Client: The target is a DUF1127 domain-containing protein from Rhodobacterales: MAYANATQTAEFGFTARFTAFKNSVAQRMARYRVYRETLVELESLTDRDLNDLGLSRAGIKAVALEAAYGN

The starting antibody Fv, with heavy (HC) and light (LC) chains each numbered sequentially, is: VH: EVQLVESGGGLVQPGGSLRLSCAASGFTLSEYYIHWVRQAPGKGLEWVGWILTLISNANYADSVKGRFTISADTSKNTAYLQMNSLRAEDTAVYYCARLQGPIVSITPSEISIAYWGQGTLVTVSS VL: DIQMTQSPSSLSASVGDRVTITCRASQDRRDYLAWYQQKPGKAPKLLIYSASSLQSGVPSRFSGSGSGTDFTLTISSLQPEDFATYYCQQLAGARWTFGQGTKVEIK

Modelled complex:
């Protein structure tokens, strides 16, 4: 009984840790998707459009990084 | 629902200072250009400036550059207009406003100012 | 800075009239050209963006057109709620600029 209870407790803890791992991977994939999508959108703008938005071609990667990973 | 609420307007003497607040709800303020636009009594609209807090970037009209500063507090989802060295010609209703779309998905067609607050009156008079 | 000039500064019209307001910009930035309606004591309301695109919830009697530096807002059949001041607006060099406005009054 004690051994079986410890096994069930260990399986419970493993399931909780596996769920946390899956959520962490999902969050990292979502942040990368935001980065890529933002970068693609800004790369599609002309240099004139970027200037009119107060941005530069050199700066669009920083904007995409901040959108995805900034706090 | 997207809302912008200005506050902090009032009567101030020439040379004085005043800080306006723009409380945003229904969206994350740091993801958008937040504008200030003013209107003197009986006159047209005049753009004052904008802030994009995501990258700590701002721009100003020449008429206010060096005297006005736009800032934001992302923890309060609030933008501010700090007005210094006020002049009689700064008397106006001040609106804060947001573009149609956020910077992360912005296109040229989404840069028009779509959401406006109710405005707050600033009177600069002796 | 870009300059925006509206014509006329004011006009008088009757319900049912076709109303045309023009905006001349010092630079061709059609994609950034917008039209706003403002009633007394109220904030402006976006009507048209990108020169000709109708904002959601705006009646189809409003239309925008233009090319180069000359742009037009048309109200095909003026309604009582359309008596207001209208502004064009454009963006250049990270600066937003409004026209001086056109007041539409009851005849």
């Amino acid at each position: 009984m004690a051994y079986a209870n410890a096994t069930q407790t260990a399986e419970f803890g493993f399931t909780a840790r596996f769920t946390a791992f899956k959520n962490s991977v999902a969050q990292r994939m979502a942040r990368y998707r935001v980065y890529r999508e933002t970068l693609v959108e800004l790369e599609s703008l002309t240099d004139r459009d970027l200037n009119d938005l107060g941005l530069s071609r050199a700066g669009i990667k920083a904007v995409a990084l901040e959108a995805a990973y900034g706090n | 629902e997207v809302q912008l609420v200005e506050s902090g307007g009032g009567l101030v003497q020439p040379g004085g200072s005043l800080r306006l607040s723009c409380a945003a709800s229904g969206f994350t303020l740091s993801e958008y250009y937040i504008h200030w636009v003013r209107q003197a009594p009986g006159k047209g609209l005049e753009w004052v400036g904008w802030i994009l807090t995501l990258i700590s970037n701002a721009n100003y009209a020449d008429s206010v550059k060096g005297r006005f500063t736009i800032s934001a507090d992302t923890s309060k989802n609030t933008a501010y207009l700090q007005m210094n060295s006020l002049r009689a010609e700064d008397t106006a209703v001040y609106y804060c406003a947001r573009l149609q779309g956020p910077i992360v998905s912005i296109t040229p067609s989404e840069i028009s100012i779509a959401y406006w607050g109710q405005g707050t009156l600033v009177t600069v008079s002796s | 800075d870009i300059q925006m000039t509206q014509s006329p500064s004011s006009l008088s019209a009757s319900v049912g009239d076709r109303v045309t307001i023009t905006c001349r910009a010092s630079q061709d930035r059609r994609d950034y050209l917008a039209w706003y309606q403002q009633k007394p004591g109220k904030a402006p309301k976006l009507l048209i963006y990108s020169a000709s695109s109708l904002q959601s919830g705006v009646p189809s009697r409003f239309s925008g057109s233009g090319s180069g530096t000359d742009f037009t807002l048309t109200i095909s059949s003026l309604q009582p709620e359309d008596f207001a001041t209208y502004y064009c607006q454009q963006l250049a060099g990270a600066r937003w600029t409004f026209g001086q406005g056109t007041k539409v009054e009851i005849k």

Consultant: Every structure here, and every gain, loss or tie, is computed rather than measured.

Client: Judge the mutant with HC Leu54Tyr and LC Arg29Ser. Leu54 rests against target Glu66 and Ala67; Arg29 salt-bridges target Asp52 beside the like-charged Arg48. Does binding drop?

Consultant: Yes, predicted binding drops sharply, and no reliable pose emerges. Tyrosine's bulk or the missing salt bridge could be responsible.

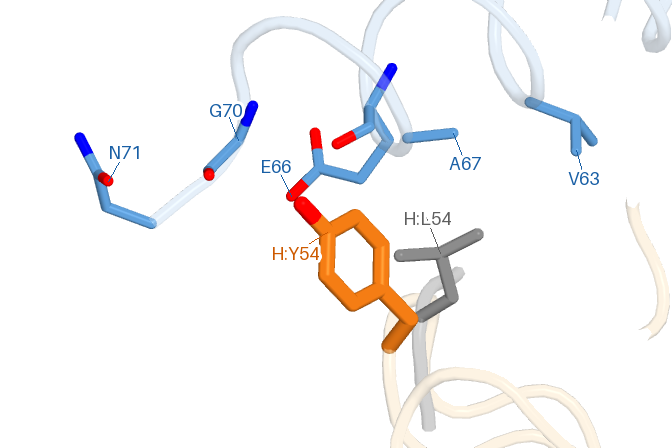
HC Leu54Tyr, overlaid on the earlier pose near target Val63, Glu66 and Ala67, with old side chains gray, new ones orange and target residues blue. Each close-up shows one of several predicted models, with close polar atoms joined by dashes; only those that persist from model to model count as bonds in the text.

Client: Can I order HC Leu54Tyr with HC Trp50Ile and LC Leu91His without losing binding? Trp50 contacts target Gly54, and Leu91 target Asp52.

Consultant: No, binding likely falls steeply. The placement is again uncertain. Tyr54 is a shared suspect, but its companions also alter contacts.

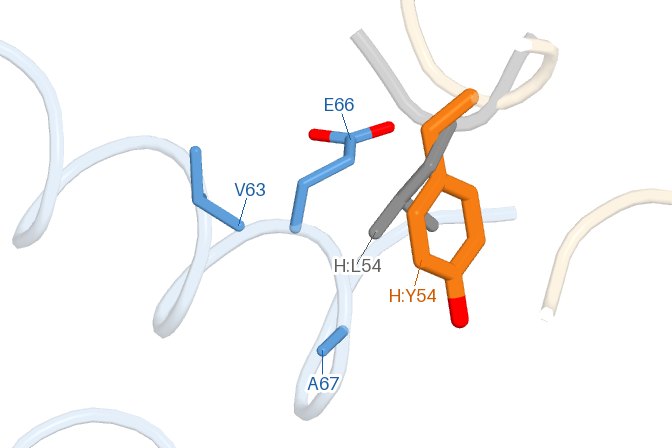
HC Leu54Tyr, overlaid on the earlier pose near target Val63, Glu66 and Ala67.

Client: Do HC Val104Thr and LC Gly93Asp weaken or strengthen the grip? Val104 touches target Thr38; Gly93's backbone hydrogen-bonds to target Asp52.

Consultant: They strengthen the predicted grip, giving a new running best. Both contacts survive, Asp93 adds a hydrogen bond to target Asn51, and HC Ile103 reaches target Val63. These gains may outweigh repulsion between Asp93 and Asp52.

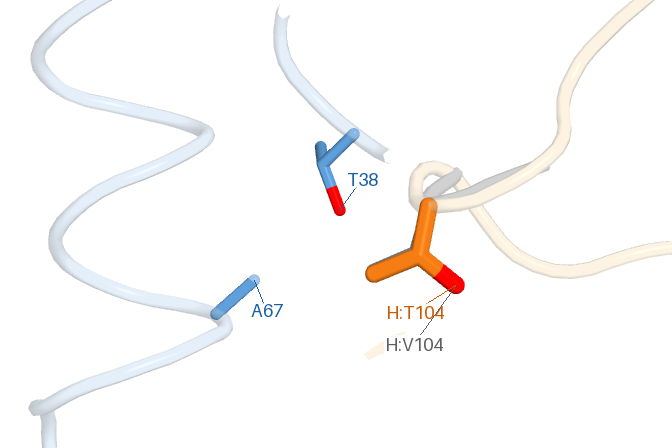
HC Val104Thr with target Thr38 and Ala67.

Client: Do HC Trp50Gln and LC Arg29Asn push affinity up or down? They replace the ring on target Gly54 and the salt bridge to target Asp52.

Consultant: Far down, in the prediction, with no dependable pose. Glycine leaves backbone exposed for a broad ring to cover, and asparagine has no charge to offer Asp52; either loss might matter.

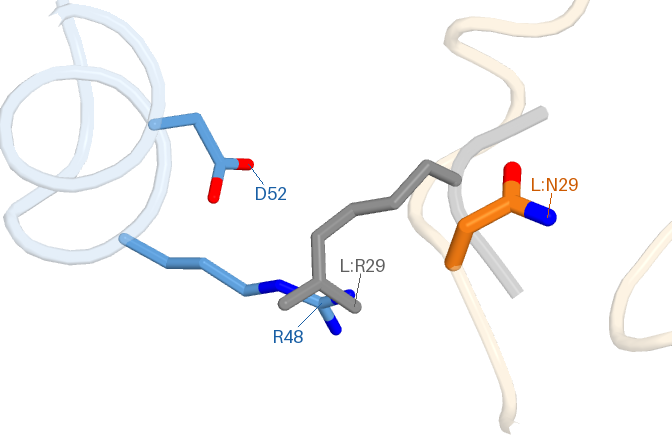
LC Arg29Asn with target Arg48 and Asp52.

Client: Comment on whether HC Tyr33Leu, HC Ile106Val and LC Ala94Gln favour binding. Tyr33 and Ile106 pack against target Leu53, Tyr33 also hydrogen-bonds to its backbone, and Ala94 pairs backbones with target Asp52.

Consultant: They strongly disfavour modelled binding. Val106 adds contacts with target Glu41, Leu42 and Leu45, and Gln94 with Gly54, but Leu33 loses hold and LC Asp93 releases target Asn51. The extra packing may not replace tyrosine's ring and hydroxyl.

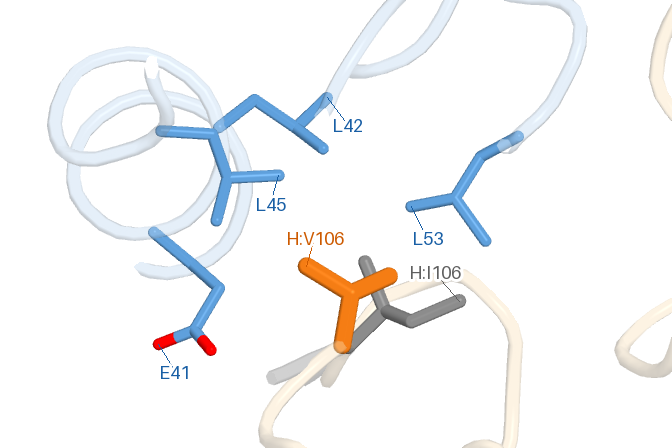
HC Ile106Val with target Glu41, Leu42, Leu45 and Leu53.

Client: Judge HC Thr53Pro, Ile55Met and Ser56Gly. Only Ile55 has a steady contact, with target Val63. Does binding drop?

Consultant: No, predicted binding climbs, and this becomes the running best. Met55 spans target Ala62, Val63 and Glu66, while HC Trp50 picks up target Leu53 and LC Trp96 loses it. Methionine's flexible reach plausibly suits this helix, though Pro53 and Gly56, still without contacts, may reshape the loop.

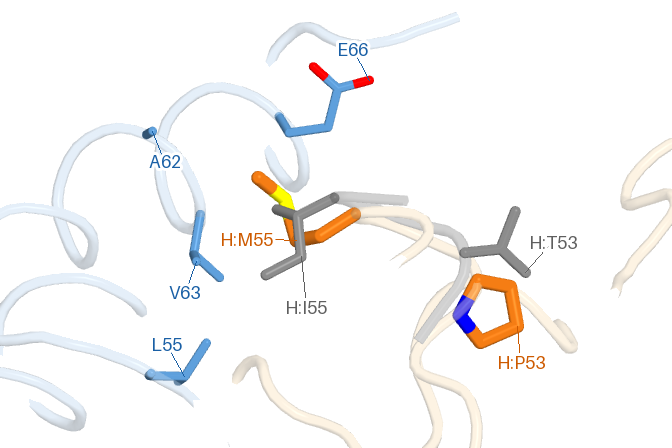
HC Ile55Met and Thr53Pro with target Leu55, Ala62, Val63 and Glu66.

Client: Can I order HC Tyr33Arg, LC Tyr32Val and LC Asp93Thr without losing binding? Tyr33 holds target Leu53, Tyr32 hydrogen-bonds to target Asp49 and Asp52, and Asp93 to Asn51 and Asp52.

Consultant: No, expect a large loss. No trustworthy pose is found, perhaps because several hydrogen bonds are disturbed together and arginine suits a leucine neighbour poorly.

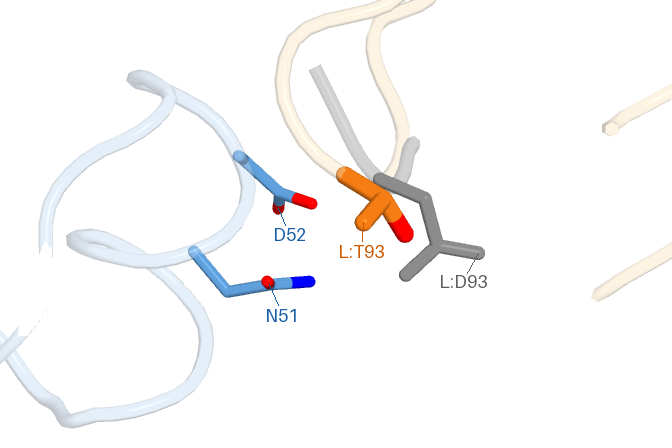
LC Asp93Thr, overlaid on the earlier pose near target Asn51 and Asp52.

Client: Do HC Ile111Thr and LC Asp93Glu weaken or strengthen the grip? Ile111 lies against target Leu53; Asp93's side chain bonds to target Asn51.

Consultant: Neither; the computed grip is essentially unchanged, so the running best stands. Thr111 only grazes Leu53, and Glu93 keeps just the backbone bond to target Asp52. The Asn51 bond therefore seems dispensable.

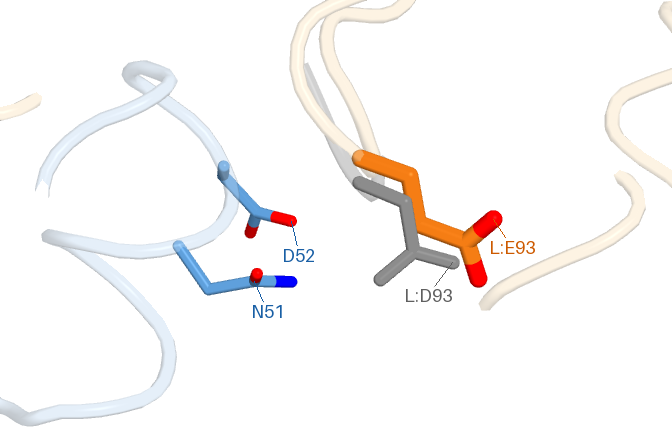
LC Asp93Glu with target Asn51 and Asp52.

Client: Do HC Ser105Lys and LC Tyr32Met push affinity up or down? Ser105 brushes target Glu41; Tyr32 bonds to target Asp49 and Asp52.

Consultant: Neither direction, the predictions suggest, and neither edit is kept. Lys105 only skims Glu41, and Met32 only skims Asp49. Tyr32's hydrogen bonds appear optional, unless lysine compensates on this acidic surface.

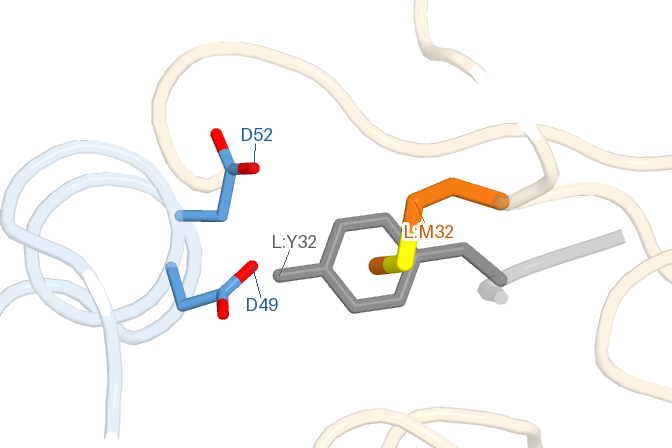
LC Tyr32Met with target Asp49 and Asp52.

Client: Comment on whether HC Ile103Glu and LC Ala92Asn favour binding. Ile103 sits against target Leu42; Ala92 hardly reaches target Asp52.

Consultant: They heavily disfavour predicted binding, leaving the pose unresolved. Burying a charge among hydrophobic residues is probably costly, though Asn92 may contribute.

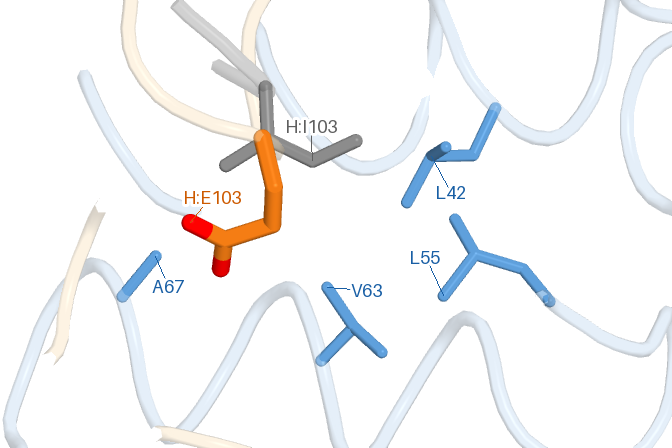
HC Ile103Glu with target Leu42, Leu55, Val63 and Ala67.

Client: Judge HC Leu54Phe, HC Met55Ile and LC Asp93Gly. Leu54 and Met55 cover the target helix at Ala62, Val63, Glu66 and Ala67; Asp93 bonds to target Asn51. Does binding drop?

Consultant: Yes, it is predicted to drop greatly. Phe54 keeps leucine's contacts, but Ile55 holds only Val63, Gly93 loses Asn51, and HC Trp50 and Ile111 leave target Leu53. Undoing edits from earlier gains may hurt, as may the ring.

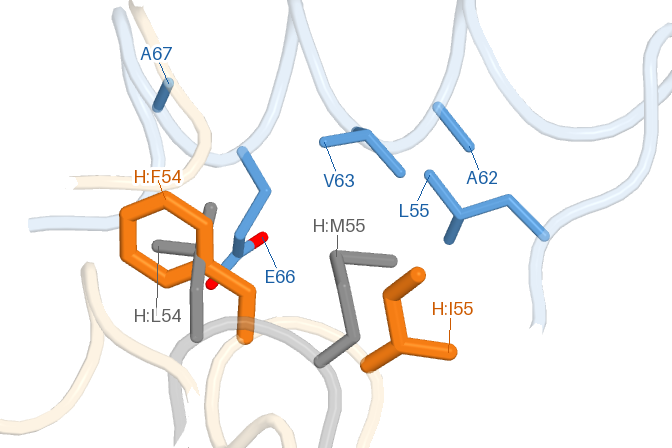
HC Leu54Phe and Met55Ile with target Leu55, Ala62, Val63, Glu66 and Ala67.

Client: Can I order HC Leu54Phe with LC Tyr32His instead, without losing binding? Leu54 contacts target Glu66 and Ala67, and Tyr32 target Asp49 and Asp52.

Consultant: No, binding likely drops. His32 preserves the hydrogen bonds and Phe54 adds target Val63, but HC Met55 loses target Ala62, HC Trp50 loses Leu53, and HC Asn57 loses its bond to Gly54's backbone. The ring may be displacing its loop.

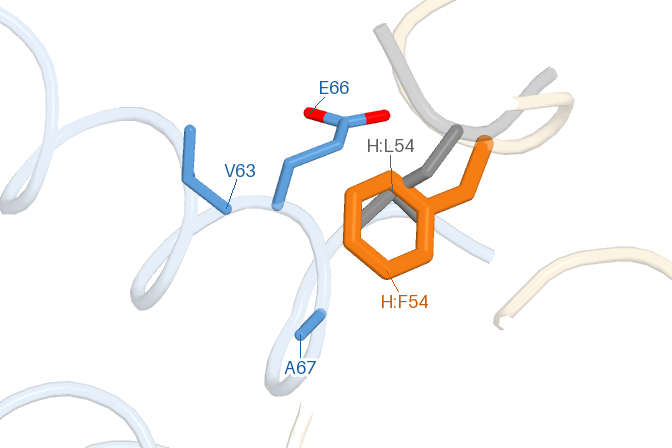
HC Leu54Phe with target Val63, Glu66 and Ala67.

Client: Do HC Pro108Glu and LC Tyr32Phe weaken or strengthen the grip? Pro108 meets target Leu45 and Asp49; Tyr32 bonds to Asp49 and Asp52.

Consultant: Neither; the modelled grip holds, and the running best stays. Phe32 packs against those aspartates without bonding, again suggesting the hydroxyl is optional. Glu108 leaves Leu45 and sits near the like-charged Asp49; the contacts don't explain why that is tolerated.

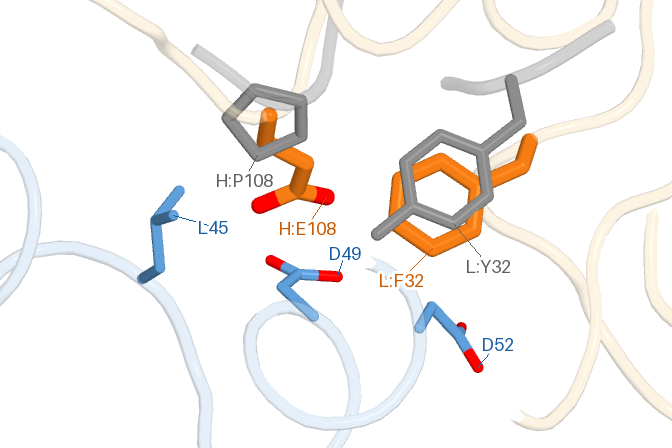
LC Tyr32Phe and HC Pro108Glu with target Leu45, Asp49 and Asp52.

Client: Do HC Met55Ala, Ile103Met and Ile106Val push affinity up or down? Met55 covers target Ala62, Val63 and Glu66, Ile103 touches Leu42, and Ile106 Leu53.

Consultant: Down, by a wide computed margin. Met103 adds target Leu55 and Val63, and Val106 adds Glu41 and Leu45, but Ala55 scarcely reaches the target, and HC Trp50 and Ile111 slip off Leu53. Shortening Met55 is a plausible cause, though Val106 also featured in an earlier loss.

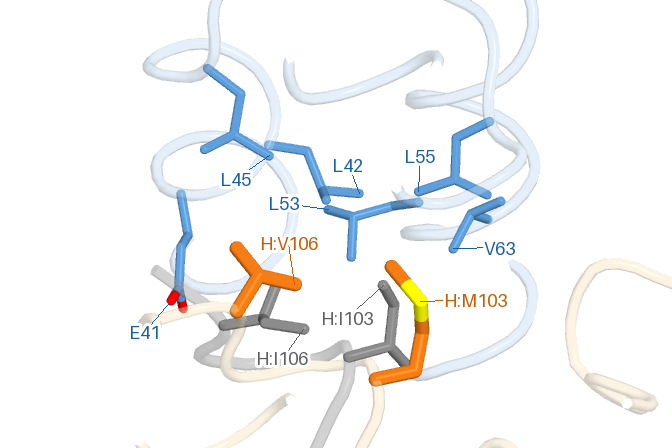
HC Ile106Val and Ile103Met with target Glu41, Leu42, Leu45, Leu53, Leu55 and Val63.

Client: Comment on whether HC Glu110Lys and Ser112Val favour binding. Neither old residue steadily touches the target.

Consultant: They favour predicted binding and join the running best. Neither new residue makes steady contact, so contacts don't explain it. Lysine might complement the acidic surface at a distance, or valine might stiffen the loop.

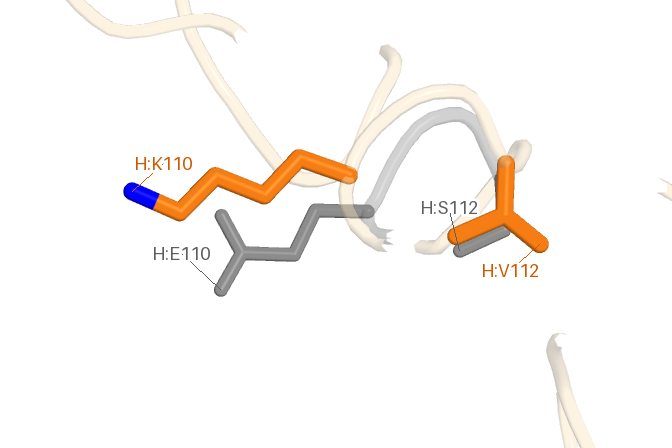
HC Glu110Lys and Ser112Val, with no target residue close enough to draw.

Client: Which design is best overall?

Consultant: That mutant, predicted to bind far better than the start, with a confidently modelled interface. It carries HC Thr53Pro, Ile55Met, Ser56Gly, Val104Thr, Glu110Lys and Ser112Val, plus LC Gly93Asp: VH: EVQLVESGGGLVQPGGSLRLSCAASGFTLSEYYIHWVRQAPGKGLEWVGWILPLMGNANYADSVKGRFTISADTSKNTAYLQMNSLRAEDTAVYYCARLQGPITSITPSKIVIAYWGQGTLVTVSS VL: DIQMTQSPSSLSASVGDRVTITCRASQDRRDYLAWYQQKPGKAPKLLIYSASSLQSGVPSRFSGSGSGTDFTLTISSLQPEDFATYYCQQLADARWTFGQGTKVEIK

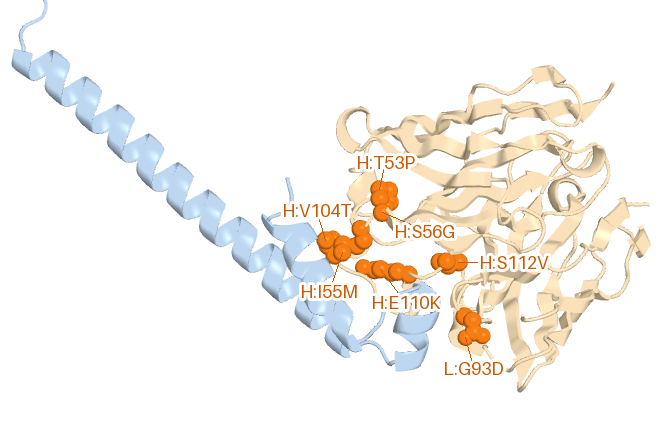
The final complex, target pale blue and binder pale orange, with side chains that differ from the start as orange spheres.

Client: What does this target want from a binder?

Consultant: The predictions favour hydrophobic cover with well-placed hydrogen bonds. Around target Leu53 and Gly54, that means aromatic HC Tyr33 and Trp50, with Ile106 alongside. Against target Leu42 and the helix from Ala62 to Ala67, it means nonpolar HC Ile103, Leu54 and a long, flexible Met55. At target Asp52, they favour positive LC Arg29 and a backbone bond from LC position 93. LC Tyr32 and HC Pro108 look more forgiving.

They disfavour rings at HC 54, a shorter side chain at HC 55, a negative charge at HC 103, and replacing HC Tyr33, HC Trp50 or LC Arg29. Every mutant combines edits, so each single-position preference remains an inference.